# Antibody substitutions against a RidA family protein

This site on a RidA family protein poses a mixed chemical problem. A strand offers backbone hydrogen bonds, a helix presents hydrophobic side chains, and acidic and basic groups lie among them and in the surrounding loops. An antibody has to cover the nonpolar surface without leaving buried polar groups short of partners.

Target sequence: MMERYDVGPRMSEMTVHNKVAYLSGQIPEDTSQDITGQTRQVLAEIDKLLALVASDRQHVLRAEVFLADIADFDGMNKAWDEWVVEGATPARATFEAKLAHAEWKVEIVITAAVP

Starting antibody Fv: VH: QVQLPESGPRLVKPSETLSLTCSVSGESISSSLAIWTWIRQHPGKGLEWIGNILSNGFTTYSPSLKTRLTISIDTSKNQFYLRLNSATAADTAVYYCARLGPVPVEPGYRHFGFGVWGQGTTVTVSS VL: DIVMTQSPLSLPVTPGEPASISCRSSQSLARYNRPIKLDWYLQKPGQSPQLLIYLASNLFSGVPDRFSGSGSGTYFTLKISRVEAEDVGVYYCMQSRYPEFTFGQGTKVEIK

Folding the sequences together gives this model.
Amino acid sequence: MMERYDVGPRMSEMTVHNKVAYLSGQIPEDTSQDITGQTRQVLAEIDKLLALVASDRQHVLRAEVFLADIADFDGMNKAWDEWVVEGATPARATFEAKLAHAEWKVEIVITAAVP
Amino acid sequence: QVQLPESGPRLVKPSETLSLTCSVSGESISSSLAIWTWIRQHPGKGLEWIGNILSNGFTTYSPSLKTRLTISIDTSKNQFYLRLNSATAADTAVYYCARLGPVPVEPGYRHFGFGVWGQGTTVTVSS
Amino acid sequence: DIVMTQSPLSLPVTPGEPASISCRSSQSLARYNRPIKLDWYLQKPGQSPQLLIYLASNLFSGVPDRFSGSGSGTYFTLKISRVEAEDVGVYYCMQSRYPEFTFGQGTKVEIK
Repeated sequence: MMERYDVGPRMSEMTVHNKVAYLSGQIPEDTSQDITGQTRQVLAEIDKLLALVASDRQHVLRAEVFLADIADFDGMNKAWDEWVVEGATPARATFEAKLAHAEWKVEIVITAAVP
Repeated sequence: QVQLPESGPRLVKPSETLSLTCSVSGESISSSLAIWTWIRQHPGKGLEWIGNILSNGFTTYSPSLKTRLTISIDTSKNQFYLRLNSATAADTAVYYCARLGPVPVEPGYRHFGFGVWGQGTTVTVSS
Repeated sequence: DIVMTQSPLSLPVTPGEPASISCRSSQSLARYNRPIKLDWYLQKPGQSPQLLIYLASNLFSGVPDRFSGSGSGTYFTLKISRVEAEDVGVYYCMQSRYPEFTFGQGTKVEIK
């Protein structure tokens, strides 16, 4: 019933239970880019992980966006607004937080329905 | 059992388009549980990832090939395709299609990996 | 662009002896507590590649326990404790941490 994807010693890439996918926090791999570029990378990885479990952007239930600096809100939204589907936007919250690695400007946590 | 035979011309002239087909059997390609992939292997060298296509049509391409590269999908034929424009001798390789997706490793545990590959087809680009 | 460098490129072995293959990445594959996206594939003669070790150190189903994988950061190792004739082929490491997936050049293991 529960499925675990790419399990490591401290965390898994994704878990699925009762048709709900829980993604690990997604972070930018190329941290030399500005907030908009880092956000685009994160959203692209989210697309890839969702597709691997038969989900997509339209089935995102909850999105939690963590910014290292809240002044980056508009730059993050530039990438976000390109990505979301009109009429199917997720329940989103945006926070400022000290992230686990200083070069990350953004981390996004996704919960999605698996249709 | 999923199988991914590649097909297409074995000889392509320089400046022409290299076109290959991957025919998927044992699974519906419209399944969103997989990312369909092209990989090639140059003579005497290792494997090179070319690009991916998702079941919804989204593609990701190798930066070195992206200006010449198109990957497309036809769910009614259960096939996906590689087109590489303006072929040169440097495009001579064995071409594989592969399935990137959940691979069961234990009950309730999966790995996102290349679990199924085609047999490979050799394409030579020469006059 | 992430370069994966394998050593050696050719590895002649005597059956029953150990073998070791290294794979070095041009950039760290460390993911700060996240699973390391480094897999090993074996391409036996006349066959397509098959998954052998995933996430640096986990044996894929059906792979004998004479195989092992280890490493972190930029340096990874595949070991065979006692080589058997069926272990011949080309071994590839592959990284999938970065958007462009890249493979090592391959290590050809053959019986001498």

Residues are numbered sequentially along each chain. All structures and binding effects here are computed, and however reasonable they look, none has been measured.

## Heavy-chain Tyr109Ser

Q: What happens when serine replaces this CDR-H3 tyrosine?

A: The calculation strongly disfavors it. Tyrosine lies against target Arg4 and Val7, whereas serine only grazes target Tyr5. The antibody shifts, and heavy-chain Leu33 and Ile35 lose contacts with the target helix, suggesting that the ring helps seat the whole binder.

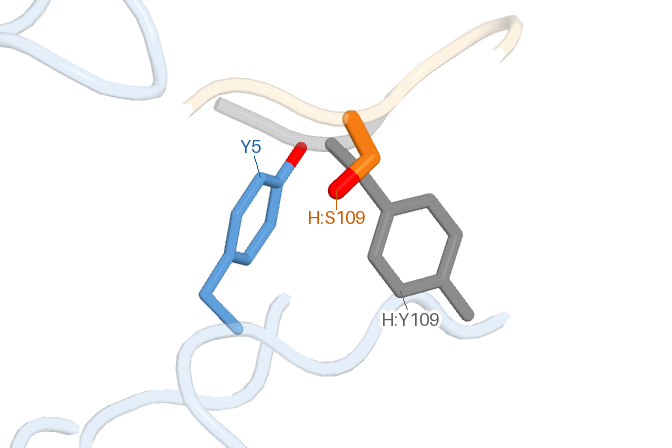
Heavy-chain Tyr109Ser near target Tyr5, with the old side chain gray, the new one orange and the target blue. Each close-up shows one of several predicted models, with close polar atoms joined by dashes; the description keeps to bonds found in a majority of the models.

## Heavy-chain Gly108Pro + light-chain Arg97Leu

Q: How does a design fare with proline in CDR-H3 and leucine in CDR-L3?

A: The pair is strongly disfavored. Originally, the glycine forms a backbone hydrogen bond with target Arg4, and the arginine a salt bridge with target Glu29. Proline restricts the backbone and leucine has no charge, so either could be responsible, but the variant cannot be placed reliably on the target.

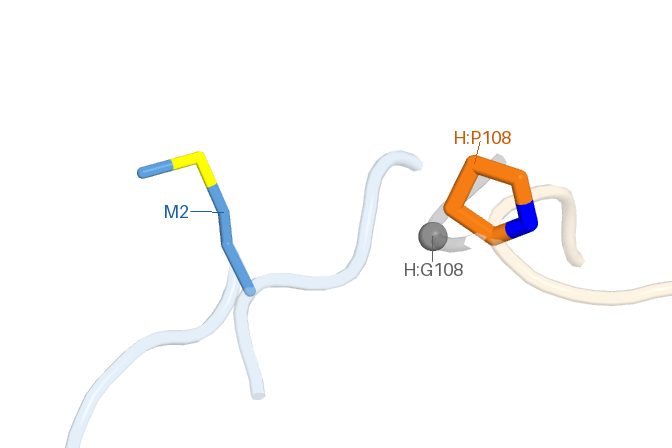
Heavy-chain Gly108Pro with target Met2.

## Heavy-chain Phe112Tyr

Q: What does adding a hydroxyl to this CDR-H3 ring do?

A: It leaves the design heavily disfavored. Phenylalanine nestles against target Tyr5, Leu49 and Leu52, spanning strand and helix, while its backbone bonds to target Asp6. No dependable binding arrangement emerges for tyrosine. A plausible reason is the cost of burying a hydroxyl among nonpolar groups.

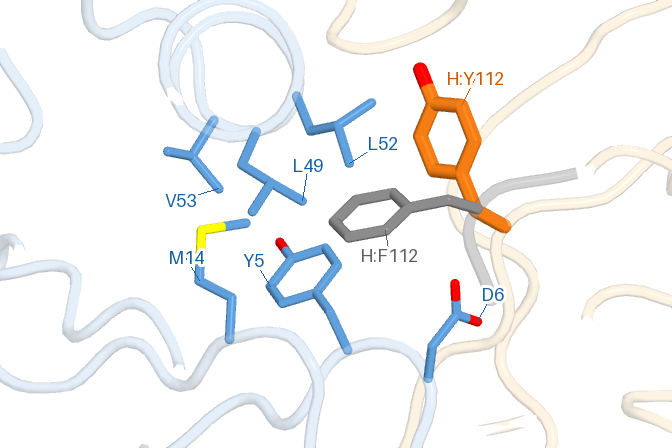
Heavy-chain Phe112Tyr with target Tyr5, Asp6, Met14, Leu49, Leu52 and Val53.

## Heavy-chain Leu54Val

Q: How does the shorter valine compare with leucine in CDR-H2?

A: Valine is disfavored by a wide margin. Leucine rests on target Ala51, but valine, probably lacking the reach, makes no consistent contact. Packing is also lost elsewhere, including that of heavy-chain Ile35 on target Lys48 and heavy-chain Phe112 on target Leu49.

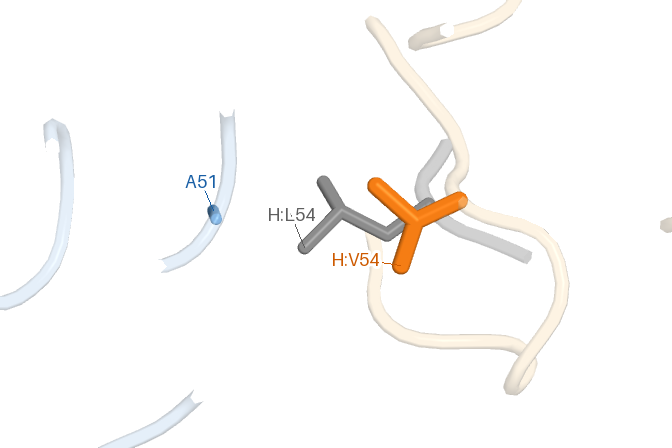
Heavy-chain Leu54Val, superimposed, with target Ala51.

## Heavy-chain Ser32Val + heavy-chain Tyr109Asp

Q: What follows from valine in CDR-H1 together with aspartate in CDR-H3?

A: The calculation strongly disfavors this design. The serine only brushes target Ala51 and Ala54, while the tyrosine covers target Arg4 and Val7. The new contacts are too uncertain to describe. Losing the ring is a reasonable suspect given Tyr109Ser, although valine may contribute.

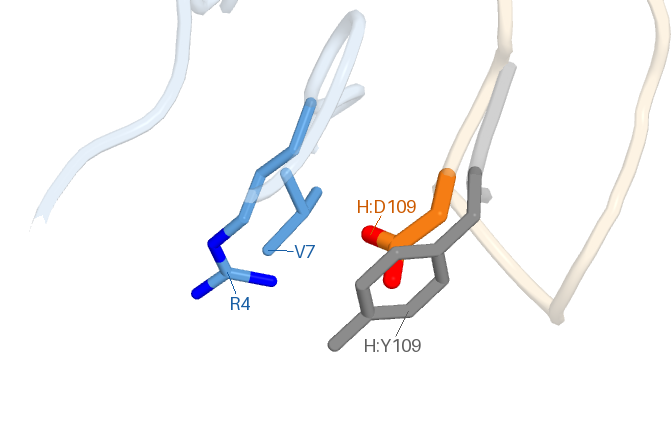
Heavy-chain Tyr109Asp with target Arg4 and Val7.

## Heavy-chain Gly108Tyr

Q: What is the effect of giving this CDR-H3 position an aromatic side chain?

A: The substitution is disfavored. The backbone hydrogen bond to target Arg4 survives, and tyrosine adds packing against target Met1, so the contacts do not explain the result. Glycine may permit a loop shape that is less comfortable for other residues.

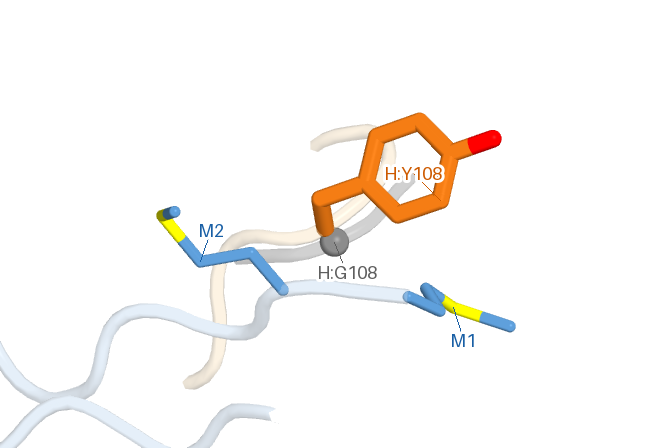
Heavy-chain Gly108Tyr with target Met1 and Met2.

## Heavy-chain His111Phe

Q: How does exchanging one ring for another in CDR-H3 turn out?

A: Phenylalanine is strongly disfavored by the calculation. Histidine hydrogen-bonds to target Asp6, which a phenyl ring cannot do. The variant has no trustworthy modelled position, but leaving that carboxylate without its partner could account for the loss.

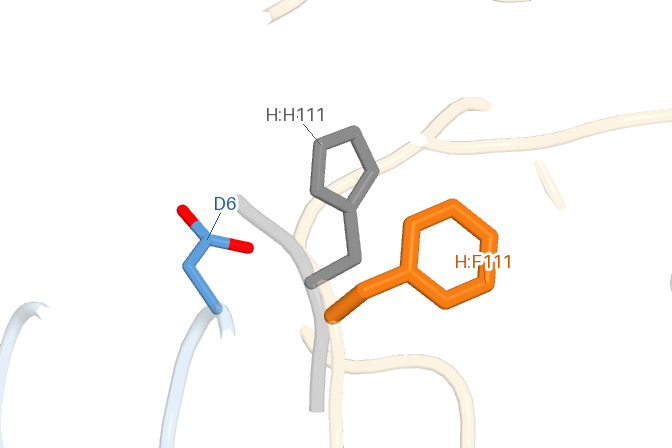
Heavy-chain His111Phe with target Asp6.

## Light-chain Tyr98Asn

Q: What happens when asparagine replaces this CDR-L3 tyrosine?

A: The calculation favors it, and it replaces the starting antibody as the best design so far. Tyrosine leans on target Glu29, which asparagine scarcely reaches. Meanwhile, light-chain Lys37 gains a salt bridge with target Glu13. The benefit may therefore be indirect, with the smaller residue letting nearby loops settle differently.

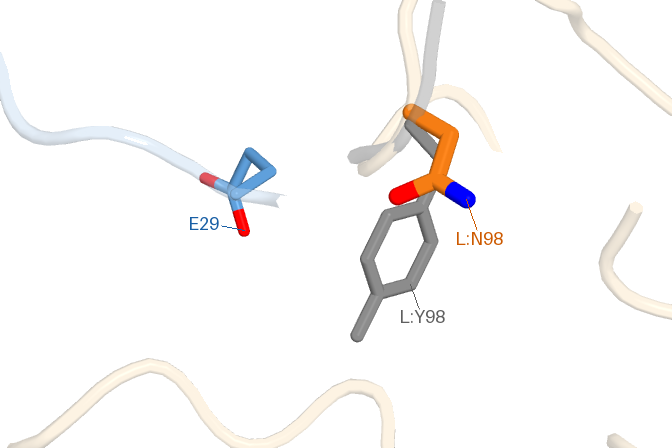
Light-chain Tyr98Asn with target Glu29.

## Heavy-chain His111Arg

Q: With light-chain Asn98 carried forward, how does arginine fare at this CDR-H3 position?

A: It is strongly disfavored. Arginine might seem a natural partner for target Asp6, histidine's hydrogen-bond acceptor, yet no reliable complex is predicted. Taken with the phenylalanine result, this suggests that the position needs both histidine's compact shape and its polarity.

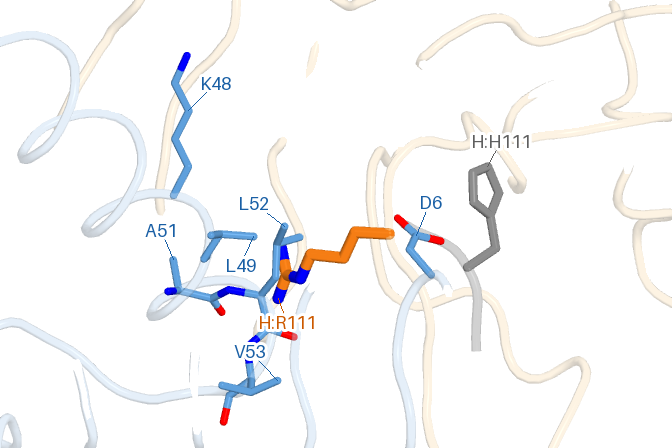
Heavy-chain His111Arg, superimposed, with target Asp6 and helix residues including Lys48, Leu49 and Leu52.

## Heavy-chain Leu54Tyr

Q: What does a larger, aromatic residue do in CDR-H2?

A: The calculation disfavors it heavily. Tyrosine still meets target Ala51, but the antibody moves. Heavy-chain Leu33, Ile35 and Phe112 lose contacts with the helix, and light-chain Arg97 ends up near the like charge of target Lys48. Since valine is also disfavored, leucine's size and shape appear to matter.

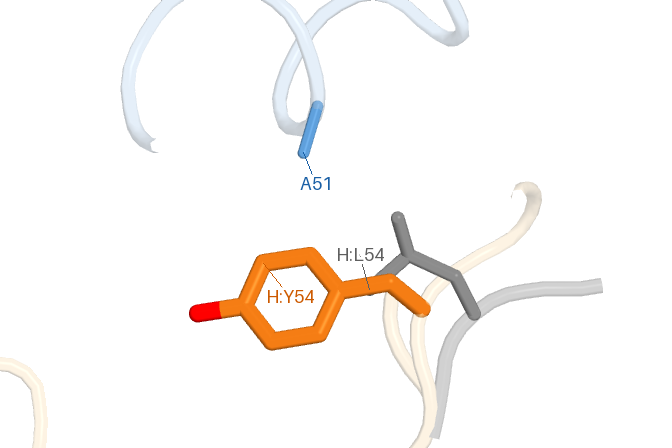
Heavy-chain Leu54Tyr, superimposed, with target Ala51.

## Light-chain Leu55Gln

Q: How does the design respond to a polar amide in CDR-L2?

A: Glutamine is strongly disfavored. Leucine sits against target Asp6, while glutamine makes only glancing contact. The binder repositions, with heavy-chain Leu33 leaving target Leu52, Val53 and Ala54 for target Glu3 and Val16. Leucine seems to supply a useful fit even though its neighbor is charged.

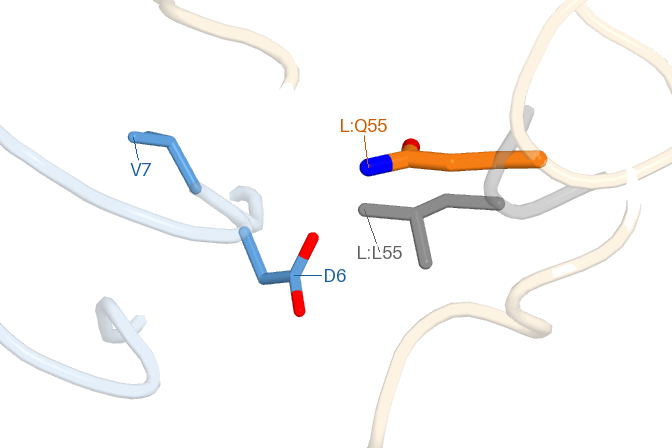
Light-chain Leu55Gln with target Asp6 and Val7.

## Light-chain Asn33Glu + light-chain Asn98Tyr

Q: What results from placing glutamate in CDR-L1 while returning tyrosine to CDR-L3?

A: This combination is favored and becomes the best design so far. At light-chain position 33, a hydrogen bond to target Arg10 gives way to a salt bridge, with packing retained. The restored tyrosine again lies on target Glu29. Elsewhere, light-chain Tyr32 gains a hydrogen bond to target Glu103, and light-chain Lys37 loses its bridge to target Glu13.

Because position 98 has reverted, Asn33Glu is the only difference from the starting antibody. The gain over the start therefore belongs to glutamate, plausibly because its charge complements target Arg10.

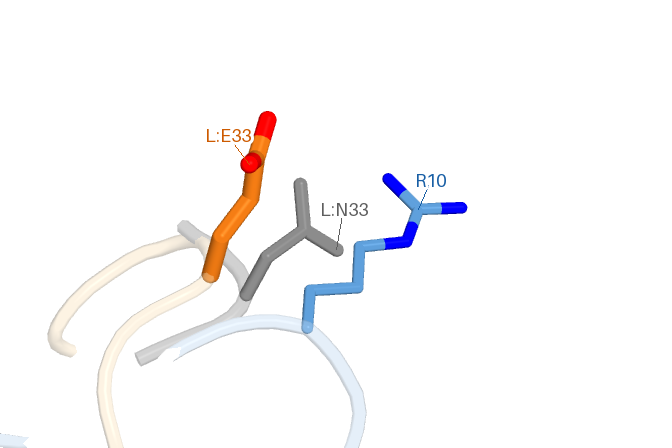
Light-chain Asn33Glu with target Arg10.

## Heavy-chain Arg110Glu + light-chain Tyr32His

Q: How does a charge reversal in CDR-H3 fare alongside histidine in CDR-L1?

A: The calculation disfavors the pair. Glutamate keeps the backbone hydrogen bonds to target Arg4 and Asp6 and the packing on target Tyr5, but it puts a negative charge beside target Glu3, where arginine makes a salt bridge. Histidine stays against target Trp104, trades target His101 for Ala100, and loses the hydrogen bond to target Glu103. Heavy-chain Leu54 also loses contact with target Lys48. Repulsion and the missing hydrogen bond are both credible causes, and neither substitution is tested alone.

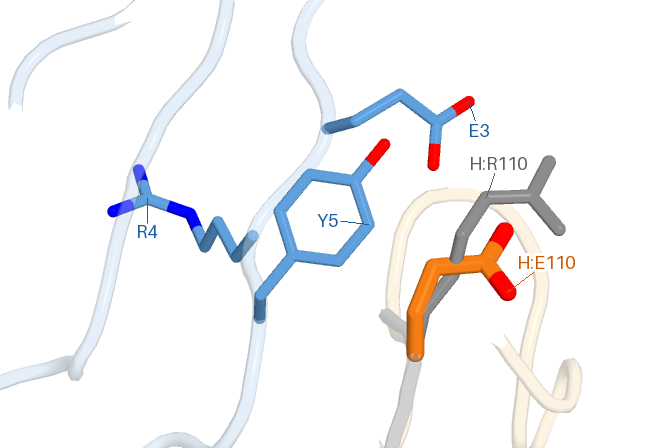
Heavy-chain Arg110Glu with target Glu3, Arg4 and Tyr5.

## Heavy-chain Leu33Met

Q: How does methionine compare with leucine in CDR-H1?

A: Methionine is favored by the calculation and is kept. In the preceding best design, leucine touches target Val53 and Ala54 at the end of the helix. Methionine holds these contacts and also reaches target Leu52, while neighboring heavy-chain Ala34 gains a backbone hydrogen bond with target Ala51. The flexible, unbranched side chain may let the loop settle more closely.

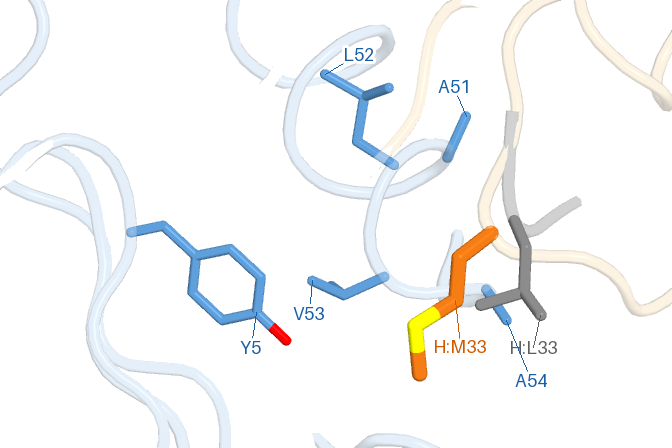
Heavy-chain Leu33Met with target Tyr5, Ala51, Leu52, Val53 and Ala54.

## Heavy-chain Leu33Met + light-chain Asn33Glu in the whole complex

The best design overall carries these two substitutions, and the calculation strongly favors it over the starting antibody. Its interface is predicted with confidence. Light-chain Glu33 still lies against target Arg10 in this model, but their salt bridge is absent, so that particular interaction is uncertain.

Final sequence: VH: QVQLPESGPRLVKPSETLSLTCSVSGESISSSMAIWTWIRQHPGKGLEWIGNILSNGFTTYSPSLKTRLTISIDTSKNQFYLRLNSATAADTAVYYCARLGPVPVEPGYRHFGFGVWGQGTTVTVSS VL: DIVMTQSPLSLPVTPGEPASISCRSSQSLARYERPIKLDWYLQKPGQSPQLLIYLASNLFSGVPDRFSGSGSGTYFTLKISRVEAEDVGVYYCMQSRYPEFTFGQGTKVEIK

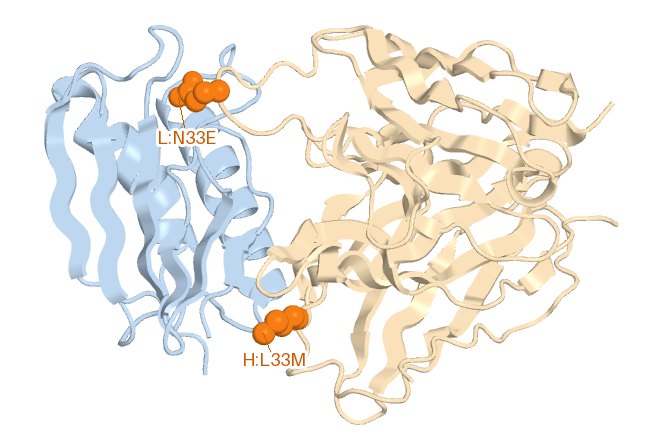
The whole final complex, with the target pale blue, the binder pale orange, and heavy-chain Met33 and light-chain Glu33 as orange spheres.

## What this target wants from a binder

The predictions favor a CDR-H3 that pairs with the target strand, bonding to the backbone of target Arg4 and Asp6. Along this heavy-chain loop, they prefer glycine at 108, a tyrosine ring at 109, histidine at 111 to partner target Asp6, and phenylalanine at 112 between strand and helix. Arginine at 110 complements target Glu3, though its contribution is not isolated.

Against the target helix, they favor nonpolar heavy-chain residues of particular shapes: methionine at 33 and leucine at 54, alongside the unvaried Ile35.

On the light chain, they favor leucine at 55 and glutamate at 33, facing target Arg10. Light-chain Arg31, Arg34, Lys37 and Arg97 meet target glutamates in the model, and light-chain Tyr32 bonds to target Glu103, but none is tested alone. Light-chain position 98 accommodates tyrosine or asparagine, although asparagine is untested together with Glu33.

The predictions argue against shrinking heavy-chain Tyr109, replacing heavy-chain Gly108 or His111, resizing heavy-chain Leu54, or adding polarity at heavy-chain Phe112 or light-chain Leu55. Placing like charges together is probably also best avoided. They favor keeping the CDR-H3 core intact while refining packing and charge in the loops around it.